# Antibody Fv edits against an Archangiaceae response regulatory domain-containing protein

Target: MVEDNEDIREGLTDLLESEGYSVVGTASAEDGLARLRTEVFHLVITDYMLPGENGGWMLEQAEREQRLRDTPAVMITAHPRVKPPPGVRLVHKPLDIDDFLRLVDHSVRPPPRAVGA

Starting Fv (chains numbered sequentially; H: marks heavy-chain residues, L: light-chain residues, and target residues have no prefix): VH: QVQLQQSGAELMKPGASVKISCKATGYTFTKYTVAWVKQRPGHGLEWIGEIYAGNGNTNYNEKFKGKATFTADTSSNTAYMQLSSLTSEDSAVYYCARSLRFELPFHYWGQGTTLTVSS VL: DIQMTQTTSSLSASLGDRVTISCRASQDIFNNLNWYQQKPDGTVKLLIYYSKNLESGVPSRFSGSGSGTDYSLTISNLEQEDIATYFCQQDIFYPETFGGGTKLEIK

Backbone model:
Amino acid sequence: MVEDNEDIREGLTDLLESEGYSVVGTASAEDGLARLRTEVFHLVITDYMLPGENGGWMLEQAEREQRLRDTPAVMITAHPRVKPPPGVRLVHKPLDIDDFLRLVDHSVRPPPRAVGA
Amino acid sequence: QVQLQQSGAELMKPGASVKISCKATGYTFTKYTVAWVKQRPGHGLEWIGEIYAGNGNTNYNEKFKGKATFTADTSSNTAYMQLSSLTSEDSAVYYCARSLRFELPFHYWGQGTTLTVSS
Amino acid sequence: DIQMTQTTSSLSASLGDRVTISCRASQDIFNNLNWYQQKPDGTVKLLIYYSKNLESGVPSRFSGSGSGTDYSLTISNLEQEDIATYFCQQDIFYPETFGGGTKLEIK
Repeated sequence: MVEDNEDIREGLTDLLESEGYSVVGTASAEDGLARLRTEVFHLVITDYMLPGENGGWMLEQAEREQRLRDTPAVMITAHPRVKPPPGVRLVHKPLDIDDFLRLVDHSVRPPPRAVGA
Repeated sequence: QVQLQQSGAELMKPGASVKISCKATGYTFTKYTVAWVKQRPGHGLEWIGEIYAGNGNTNYNEKFKGKATFTADTSSNTAYMQLSSLTSEDSAVYYCARSLRFELPFHYWGQGTTLTVSS
Repeated sequence: DIQMTQTTSSLSASLGDRVTISCRASQDIFNNLNWYQQKPDGTVKLLIYYSKNLESGVPSRFSGSGSGTDYSLTISNLEQEDIATYFCQQDIFYPETFGGGTKLEIK
């Protein structure tokens, strides 16, 4: 999870850990990318508008380096009418806790295989 | 590598409809959004909207709701824009464009399709 | 809608010059500002994204700067191939919007 606001980052971490998830929280896209390089994750949650590089940059770099491995991504934002990157699900702040947890649960599930090689 | 090949120029009469195509090659079509852009002389560039080829979801600029309709054919890797009830205001060059997977800028552009609407 | 303003619609300069093209957004766009080049034949390409990142294959004489509402594209050591119209764009808020363009000509 990448979120520059400490209160929001800690609150979301506590919420997800109380539901049994293992969470790595970072304050920047650069730190998030560093973690993607060294660990395997089942879901990436990020804000797009971060003080350094944006959340899309992190995902693009991780994919280019083959570190993203089709991990689903959720983008959170406080801004109205924000455009998410293709195929990334957008969630607006303030979060409905039950809706957010349902989204997280559905997002960590492997998608059905669509085509065999 | 990545190419967006648009259909040819169109000469149309007012009140007609036209369908402009954008054939995608060199990438996994269903993982990306195709955007459509209008360019009239003296009016610059206008974002018409976009379609995510993976599920068919669309977002339209309010100015073009009811005018433009997007579809995507995953069997031919082709995005389409239909313009209805044509007027002289629709005379323009139309581009399709595509971003990267996780970043928003348009890294790839079609060659443009000229539409002329004349009575 | 966010208005993108390029107050200079046309600009003449000499080969080797340094030119700067300005773009202003009607509200903060959080560095989500791109620059595109449109050649006279209609070909469009991305030059700069996210205010200052140089797209792959773009000469280093192009640079971007700015934040908040005020952004600039700078071309150092102007070359003949730089004859084009330059558009800024914000891409983070629906609807995406472009500046009116700045046409660059060589004296």

All structures and binding outcomes here are predictions, with no affinity measurements behind them.

## H:tyrosine 52 to serine

The first candidate shrinks H:Tyr52, a CDR-H2 residue that rests on Pro86 in a target loop. Predicted affinity is essentially unchanged, and the starting design stays. Serine makes no stable contact, which suggests that the ring contributes little.

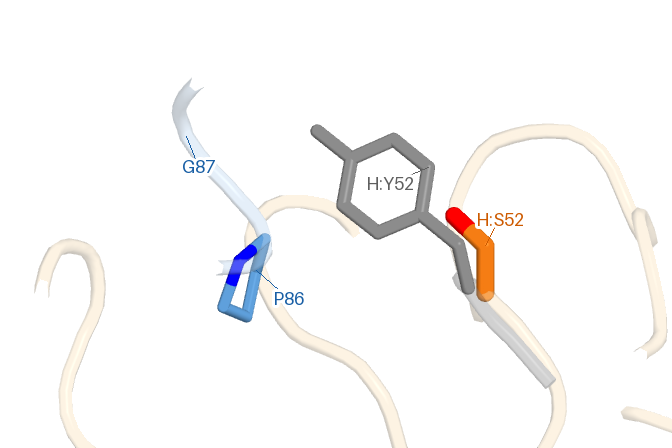
H:tyrosine 52 to serine near Pro86 and Gly87, with the old side chain gray, the new one orange and target residues blue. Only one of the repeated predictions is pictured each time, with dashes for its possible hydrogen bonds; the text counts only contacts that most of the models share.

## H:arginine 101 to leucine, H:leucine 104 to methionine, L:phenylalanine 93 to valine

In CDR-H3, H:Arg101 forms a salt bridge with Glu63, and H:Leu104 touches Tyr48 and Lys83. L:Phe93 in CDR-L3 covers Met49, His79 and Val82. Predicted affinity decreases with these three replaced. No reliable binding pose emerges, so contacts cannot show which edit is responsible.

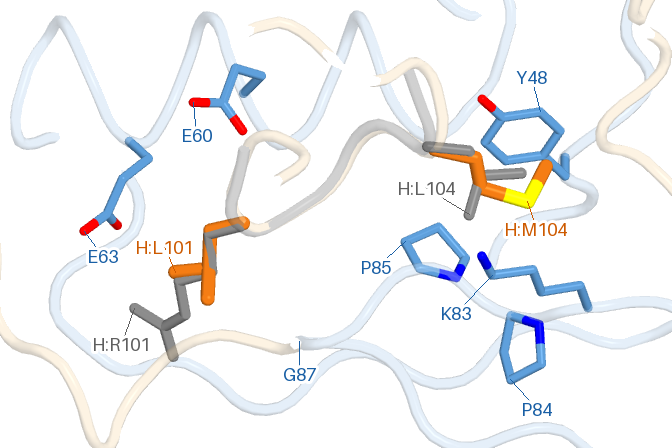
H:arginine 101 to leucine and H:leucine 104 to methionine, with Tyr48, Glu63 and Lys83.

## H:glutamate 103 to leucine

H:Glu103 lies against Gly56, Trp57 and Glu60 on a target helix, its negative charge close to that of Glu60. With leucine, predicted affinity increases, making this the best design so far. The same three contacts remain. Leucine probably removes the repulsion while offering Trp57 a nonpolar neighbor.

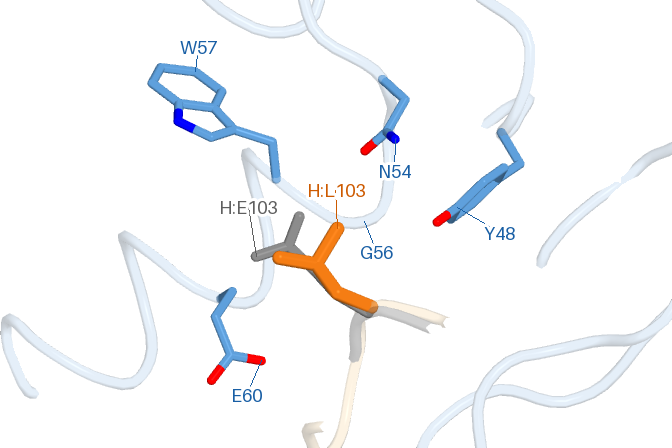
H:glutamate 103 to leucine beside Gly56, Trp57 and Glu60.

## H:phenylalanine 102 to isoleucine, H:leucine 103 to asparagine

H:Phe102 nestles among Gly56, Leu59, Glu60, Glu63, Leu68, Gly87 and Val88, while H:Leu103 covers the adjacent helix surface. Replacing both brings a sharp decrease in predicted affinity. The complex cannot be modelled with confidence. Losing the ring and making its neighbor polar may each weaken the hydrophobic packing.

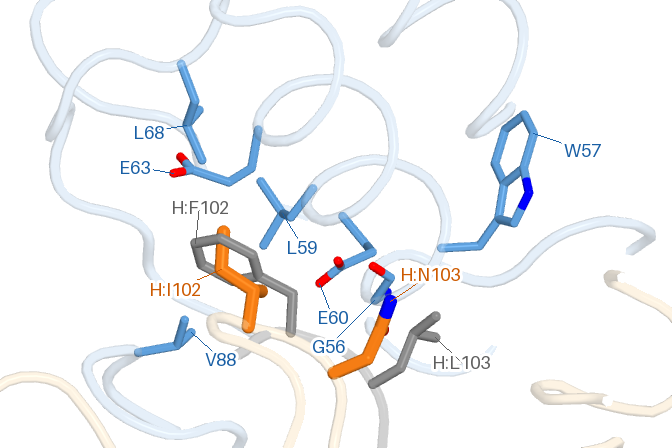
H:phenylalanine 102 to isoleucine and H:leucine 103 to asparagine, with Trp57, Leu59, Leu68 and Val88.

## H:phenylalanine 102 to tyrosine, H:leucine 104 to asparagine

This candidate adds a hydroxyl to the H:Phe102 ring, near Leu59, Leu68 and Val88, and replaces H:Leu104, which touches Tyr48, Lys83 and Pro85. Predicted affinity increases, and both edits are carried forward.

Tyrosine keeps most of the packing and the backbone hydrogen bond to Glu60. Asparagine hydrogen-bonds to the Pro84 backbone, so a small polar group may suit this loop. Elsewhere, H:Lys31 gains a salt bridge with Asp70 and H:Arg101 loses its bridge with Glu63. Neither edit can be credited alone.

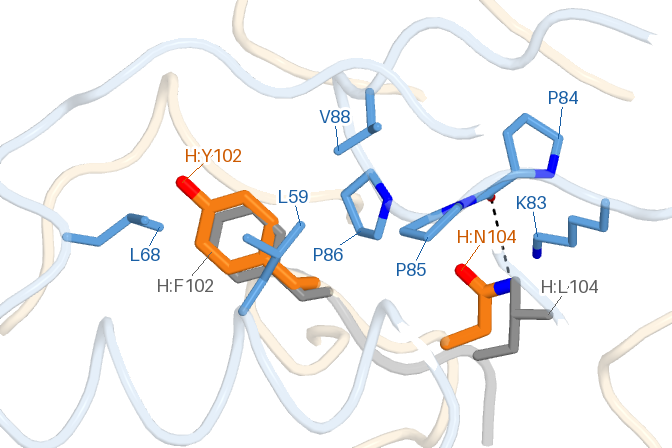
H:phenylalanine 102 to tyrosine and H:leucine 104 to asparagine, with Leu59, Leu68, Lys83 and Pro84.

## L:glutamate 55 to lysine

L:Glu55 in CDR-L2 forms a salt bridge with Arg64 on the helix. Reversing its charge decreases predicted affinity. Lysine finds no lasting partner, and nearby hydrogen bonds to Gln61 and Glu53 disappear. The lost charge pairing is the likely cause.

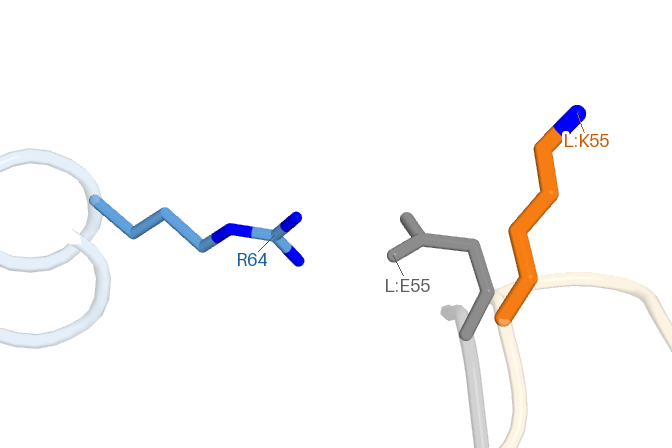
L:glutamate 55 to lysine near Arg64.

## H:leucine 103 to methionine, H:asparagine 104 to glutamate, L:tyrosine 94 to glutamine

H:Leu103 sits on Gly56, Trp57 and Glu60. H:Asn104 and L:Tyr94 both touch Lys83, and the asparagine also bonds to Pro84. The candidate's predicted affinity decreases. Glutamine still touches Lys83 and glutamate forms a salt bridge with it, but the Gly56 contact and Pro84 bond are gone. The added charge pair apparently cannot offset the other changes.

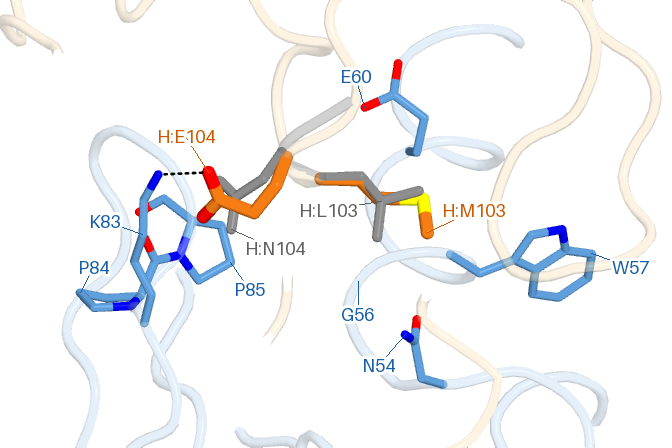
H:leucine 103 to methionine and H:asparagine 104 to glutamate, with Gly56, Trp57, Lys83 and Pro84.

## H:leucine 100 to arginine, H:arginine 101 to histidine, L:tyrosine 94 to aspartate

H:Leu100 rests on Glu60, H:Arg101 contacts Glu60, Glu63 and Pro86, and L:Tyr94 leans on Lys83. Together, the edits decrease predicted affinity. Histidine contacts only Gly87, and aspartate trades Lys83 packing for backbone bonds with Arg81. The new arginine lands close to Arg64, where like charges probably repel.

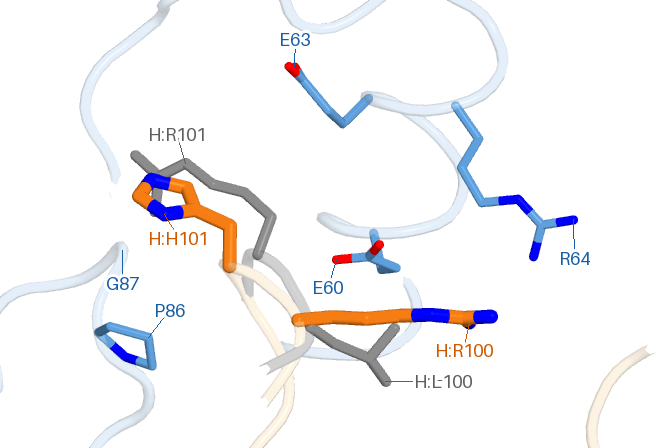
H:leucine 100 to arginine and H:arginine 101 to histidine, with Glu60, Glu63, Arg64 and Gly87.

## L:asparagine 53 to histidine, L:tyrosine 94 to tryptophan, L:glutamate 96 to methionine

L:Asn53 hydrogen-bonds to the target's Glu53. L:Tyr94 and L:Glu96 both meet Lys83, the glutamate through a salt bridge. Predicted affinity increases, and this candidate becomes the best design so far.

Histidine keeps the Glu53 bond and reaches Trp57. Tryptophan spreads over Arg81, Lys83 and Pro84 and hydrogen-bonds with Arg81 and the Val82 backbone. Methionine stays against Lys83. Broader packing plausibly outweighs the lost salt bridge, though each edit's share is unknown.

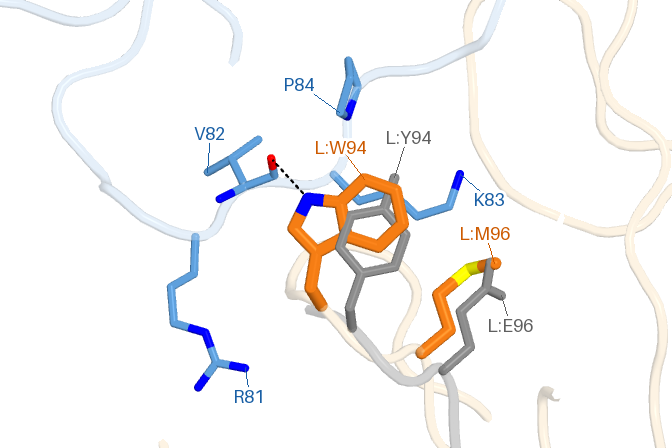
L:tyrosine 94 to tryptophan and L:glutamate 96 to methionine along Arg81, Val82, Lys83 and Pro84.

## H:tyrosine 32 to serine, L:isoleucine 92 to tyrosine

H:Tyr32 in CDR-H1 only grazes Pro86. L:Ile92 lies against Tyr48 and Met49 and shares a backbone hydrogen bond with Lys83. The result is a decrease in predicted affinity.

Serine makes no stable contact, while the new tyrosine adds Val82 and a bond to Thr77. However, L:Phe93 leaves Met49 and the Arg64 salt bridge breaks, so the larger ring may displace its neighbors.

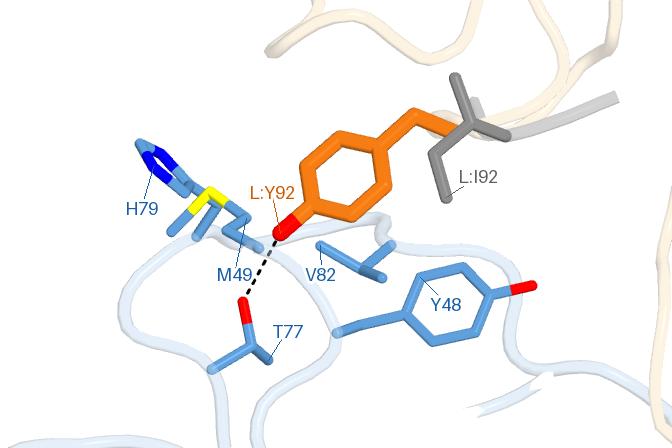
L:isoleucine 92 to tyrosine among Tyr48, Met49, Thr77 and Val82.

## H:tyrosine 52 to leucine, L:lysine 52 to glycine

H:Tyr52 rests on Pro86, and L:Lys52 forms a salt bridge with Glu53. Predicted affinity holds about level, and the edits are not kept. Leucine only brushes Pro86 and glycine loses the bridge, so both original contacts appear dispensable.

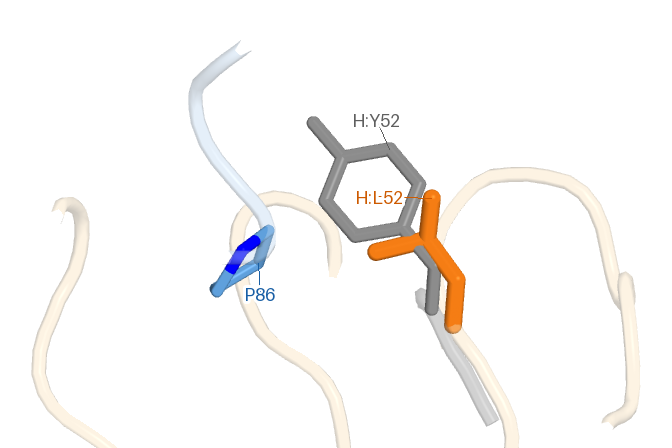
H:tyrosine 52 to leucine beside Pro86.

## H:leucine 100 to glycine, L:methionine 96 to glutamine

H:Leu100 lies on Glu60 and L:Met96 on Lys83. With both replaced, predicted affinity decreases. Glutamine retains the Lys83 contact, but glycine scarcely reaches Glu60 or Pro86, and H:Arg101 loses its backbone bond with Gly87. Glycine's flexibility may loosen CDR-H3.

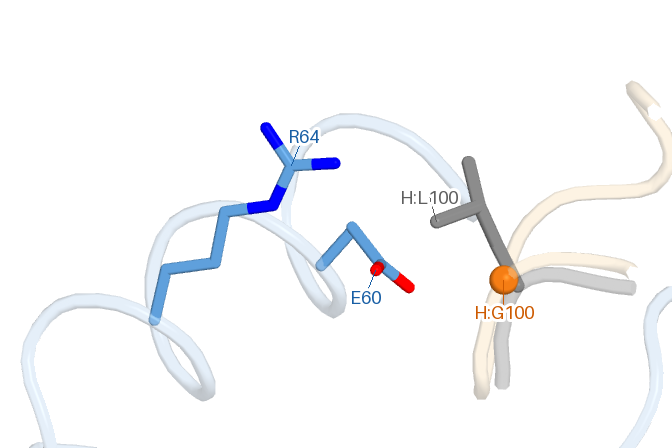
H:leucine 100 to glycine near Glu60 and Arg64.

## H:tyrosine 32 to isoleucine, L:isoleucine 92 to aspartate

This candidate replaces H:Tyr32, at the edge of Pro86, and L:Ile92, against Tyr48 and Met49. Predicted affinity decreases steeply. The new isoleucine has no stable partner. Aspartate bonds to His79 but leaves Tyr48 and Met49, and light-chain links to Gly52, Asn54 and Arg64 vanish. A charge probably fits this nonpolar patch poorly, although the heavy-chain edit may contribute.

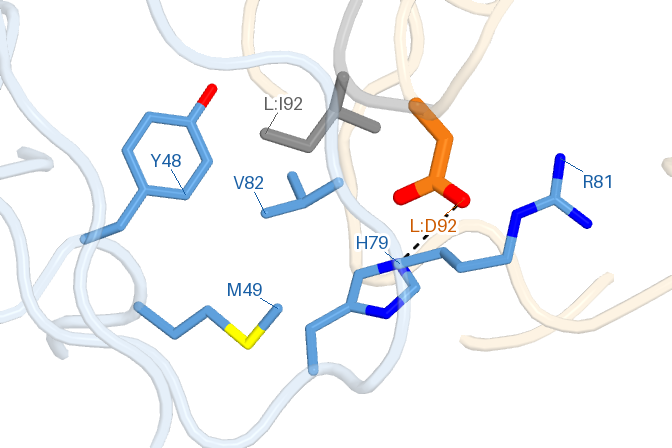
L:isoleucine 92 to aspartate, with Tyr48, Met49 and His79.

## H:arginine 101 to alanine, H:asparagine 104 to tyrosine, L:asparagine 32 to tyrosine

H:Arg101 now forms salt bridges with Glu63 and Asp70. H:Asn104 hydrogen-bonds to Lys83, and L:Asn32 in CDR-L1 to Asn54. A large decrease in predicted affinity follows these edits.

Alanine keeps only the backbone bond to Glu60. H:Tyr104 covers Lys83 through Pro86, and L:Tyr32 touches Tyr48, Met49 and Asn54. The lost salt bridges, crowding by two new rings, or both could explain the result.

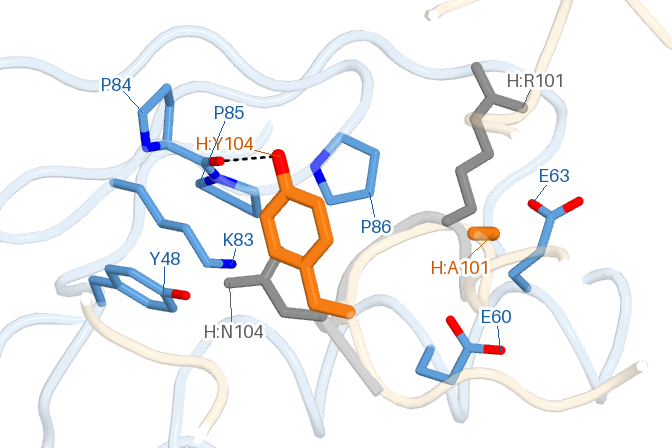
H:arginine 101 to alanine and H:asparagine 104 to tyrosine, with Glu63, Lys83, Pro84 and Pro86.

## H:leucine 100 to isoleucine, H:tyrosine 102 to lysine, L:tyrosine 50 to phenylalanine

H:Leu100 touches Glu60, and H:Tyr102 fills the space between the helix, Leu68 and Val88. L:Tyr50 rests on Asn54 and bonds to the Gly52 backbone. Predicted affinity decreases greatly.

Isoleucine shifts to Glu63 and Arg64, and phenylalanine swaps the Gly52 bond for helix contacts. Lysine retains only Val88, making the lost ring a likely contributor.

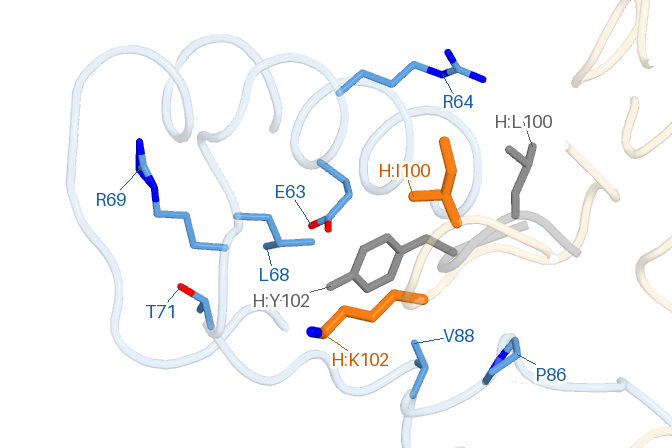
H:leucine 100 to isoleucine and H:tyrosine 102 to lysine, with Glu63, Arg64, Leu68 and Val88.

## H:tyrosine 102 to glutamine

Here only H:Tyr102 changes, a residue touching Leu59, Glu60, Glu63, Leu68, Gly87 and Val88. The edit causes a large decrease in predicted affinity. Glutamine hydrogen-bonds to Glu63 but no longer reaches Gly87 or Val88. This pocket seems to need an aromatic ring spanning helix and loop.

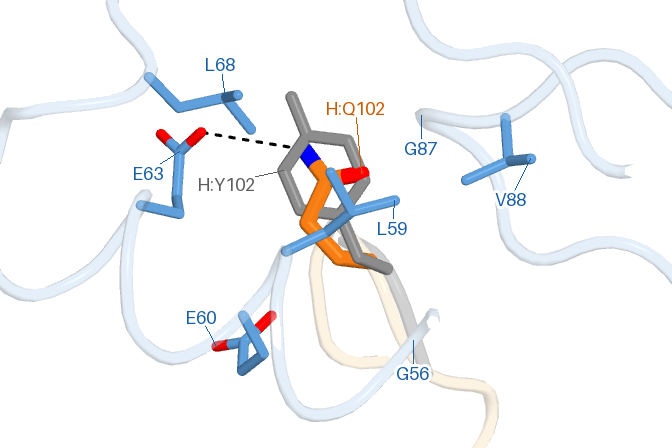
H:tyrosine 102 to glutamine among Leu59, Glu63, Leu68, Gly87 and Val88.

## The resulting design

The best design overall carries H:Tyr102, H:Leu103, H:Asn104, L:His53, L:Trp94 and L:Met96. Its modelled interface is confident, and its predicted affinity is far above that of the starting Fv.

Sequence: VH: QVQLQQSGAELMKPGASVKISCKATGYTFTKYTVAWVKQRPGHGLEWIGEIYAGNGNTNYNEKFKGKATFTADTSSNTAYMQLSSLTSEDSAVYYCARSLRYLNPFHYWGQGTTLTVSS VL: DIQMTQTTSSLSASLGDRVTISCRASQDIFNNLNWYQQKPDGTVKLLIYYSKHLESGVPSRFSGSGSGTDYSLTISNLEQEDIATYFCQQDIFWPMTFGGGTKLEIK

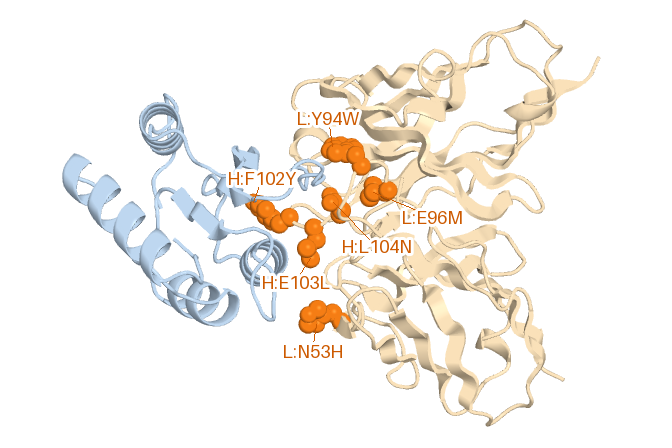
The final complex, with the target pale blue, the binder pale orange and side chains that differ from the start as orange spheres.

## What the predictions favor

On the helix side, the predictions favor an aromatic ring at H:102, leucine at H:103 beside Trp57 and Glu60, and an acid at L:55 facing Arg64. Single edits support each of these choices.

Evidence elsewhere comes from combined edits and is less certain. It favors leucine at H:100, arginine at H:101 near Glu63 and Asp70, and a compact nonpolar residue at L:92 against Tyr48 and Met49. Along the Arg81 to Pro84 loop, it supports asparagine at H:104, tryptophan at L:94 and methionine at L:96, with histidine at L:53 reaching Trp57 on the helix. H:52 and L:52 appear tolerant of change.

The predictions argue against placing like charges beside Glu60 or Arg64, removing the H:102 ring, and trading nonpolar packing at H:102 or L:92 for an extra hydrogen bond.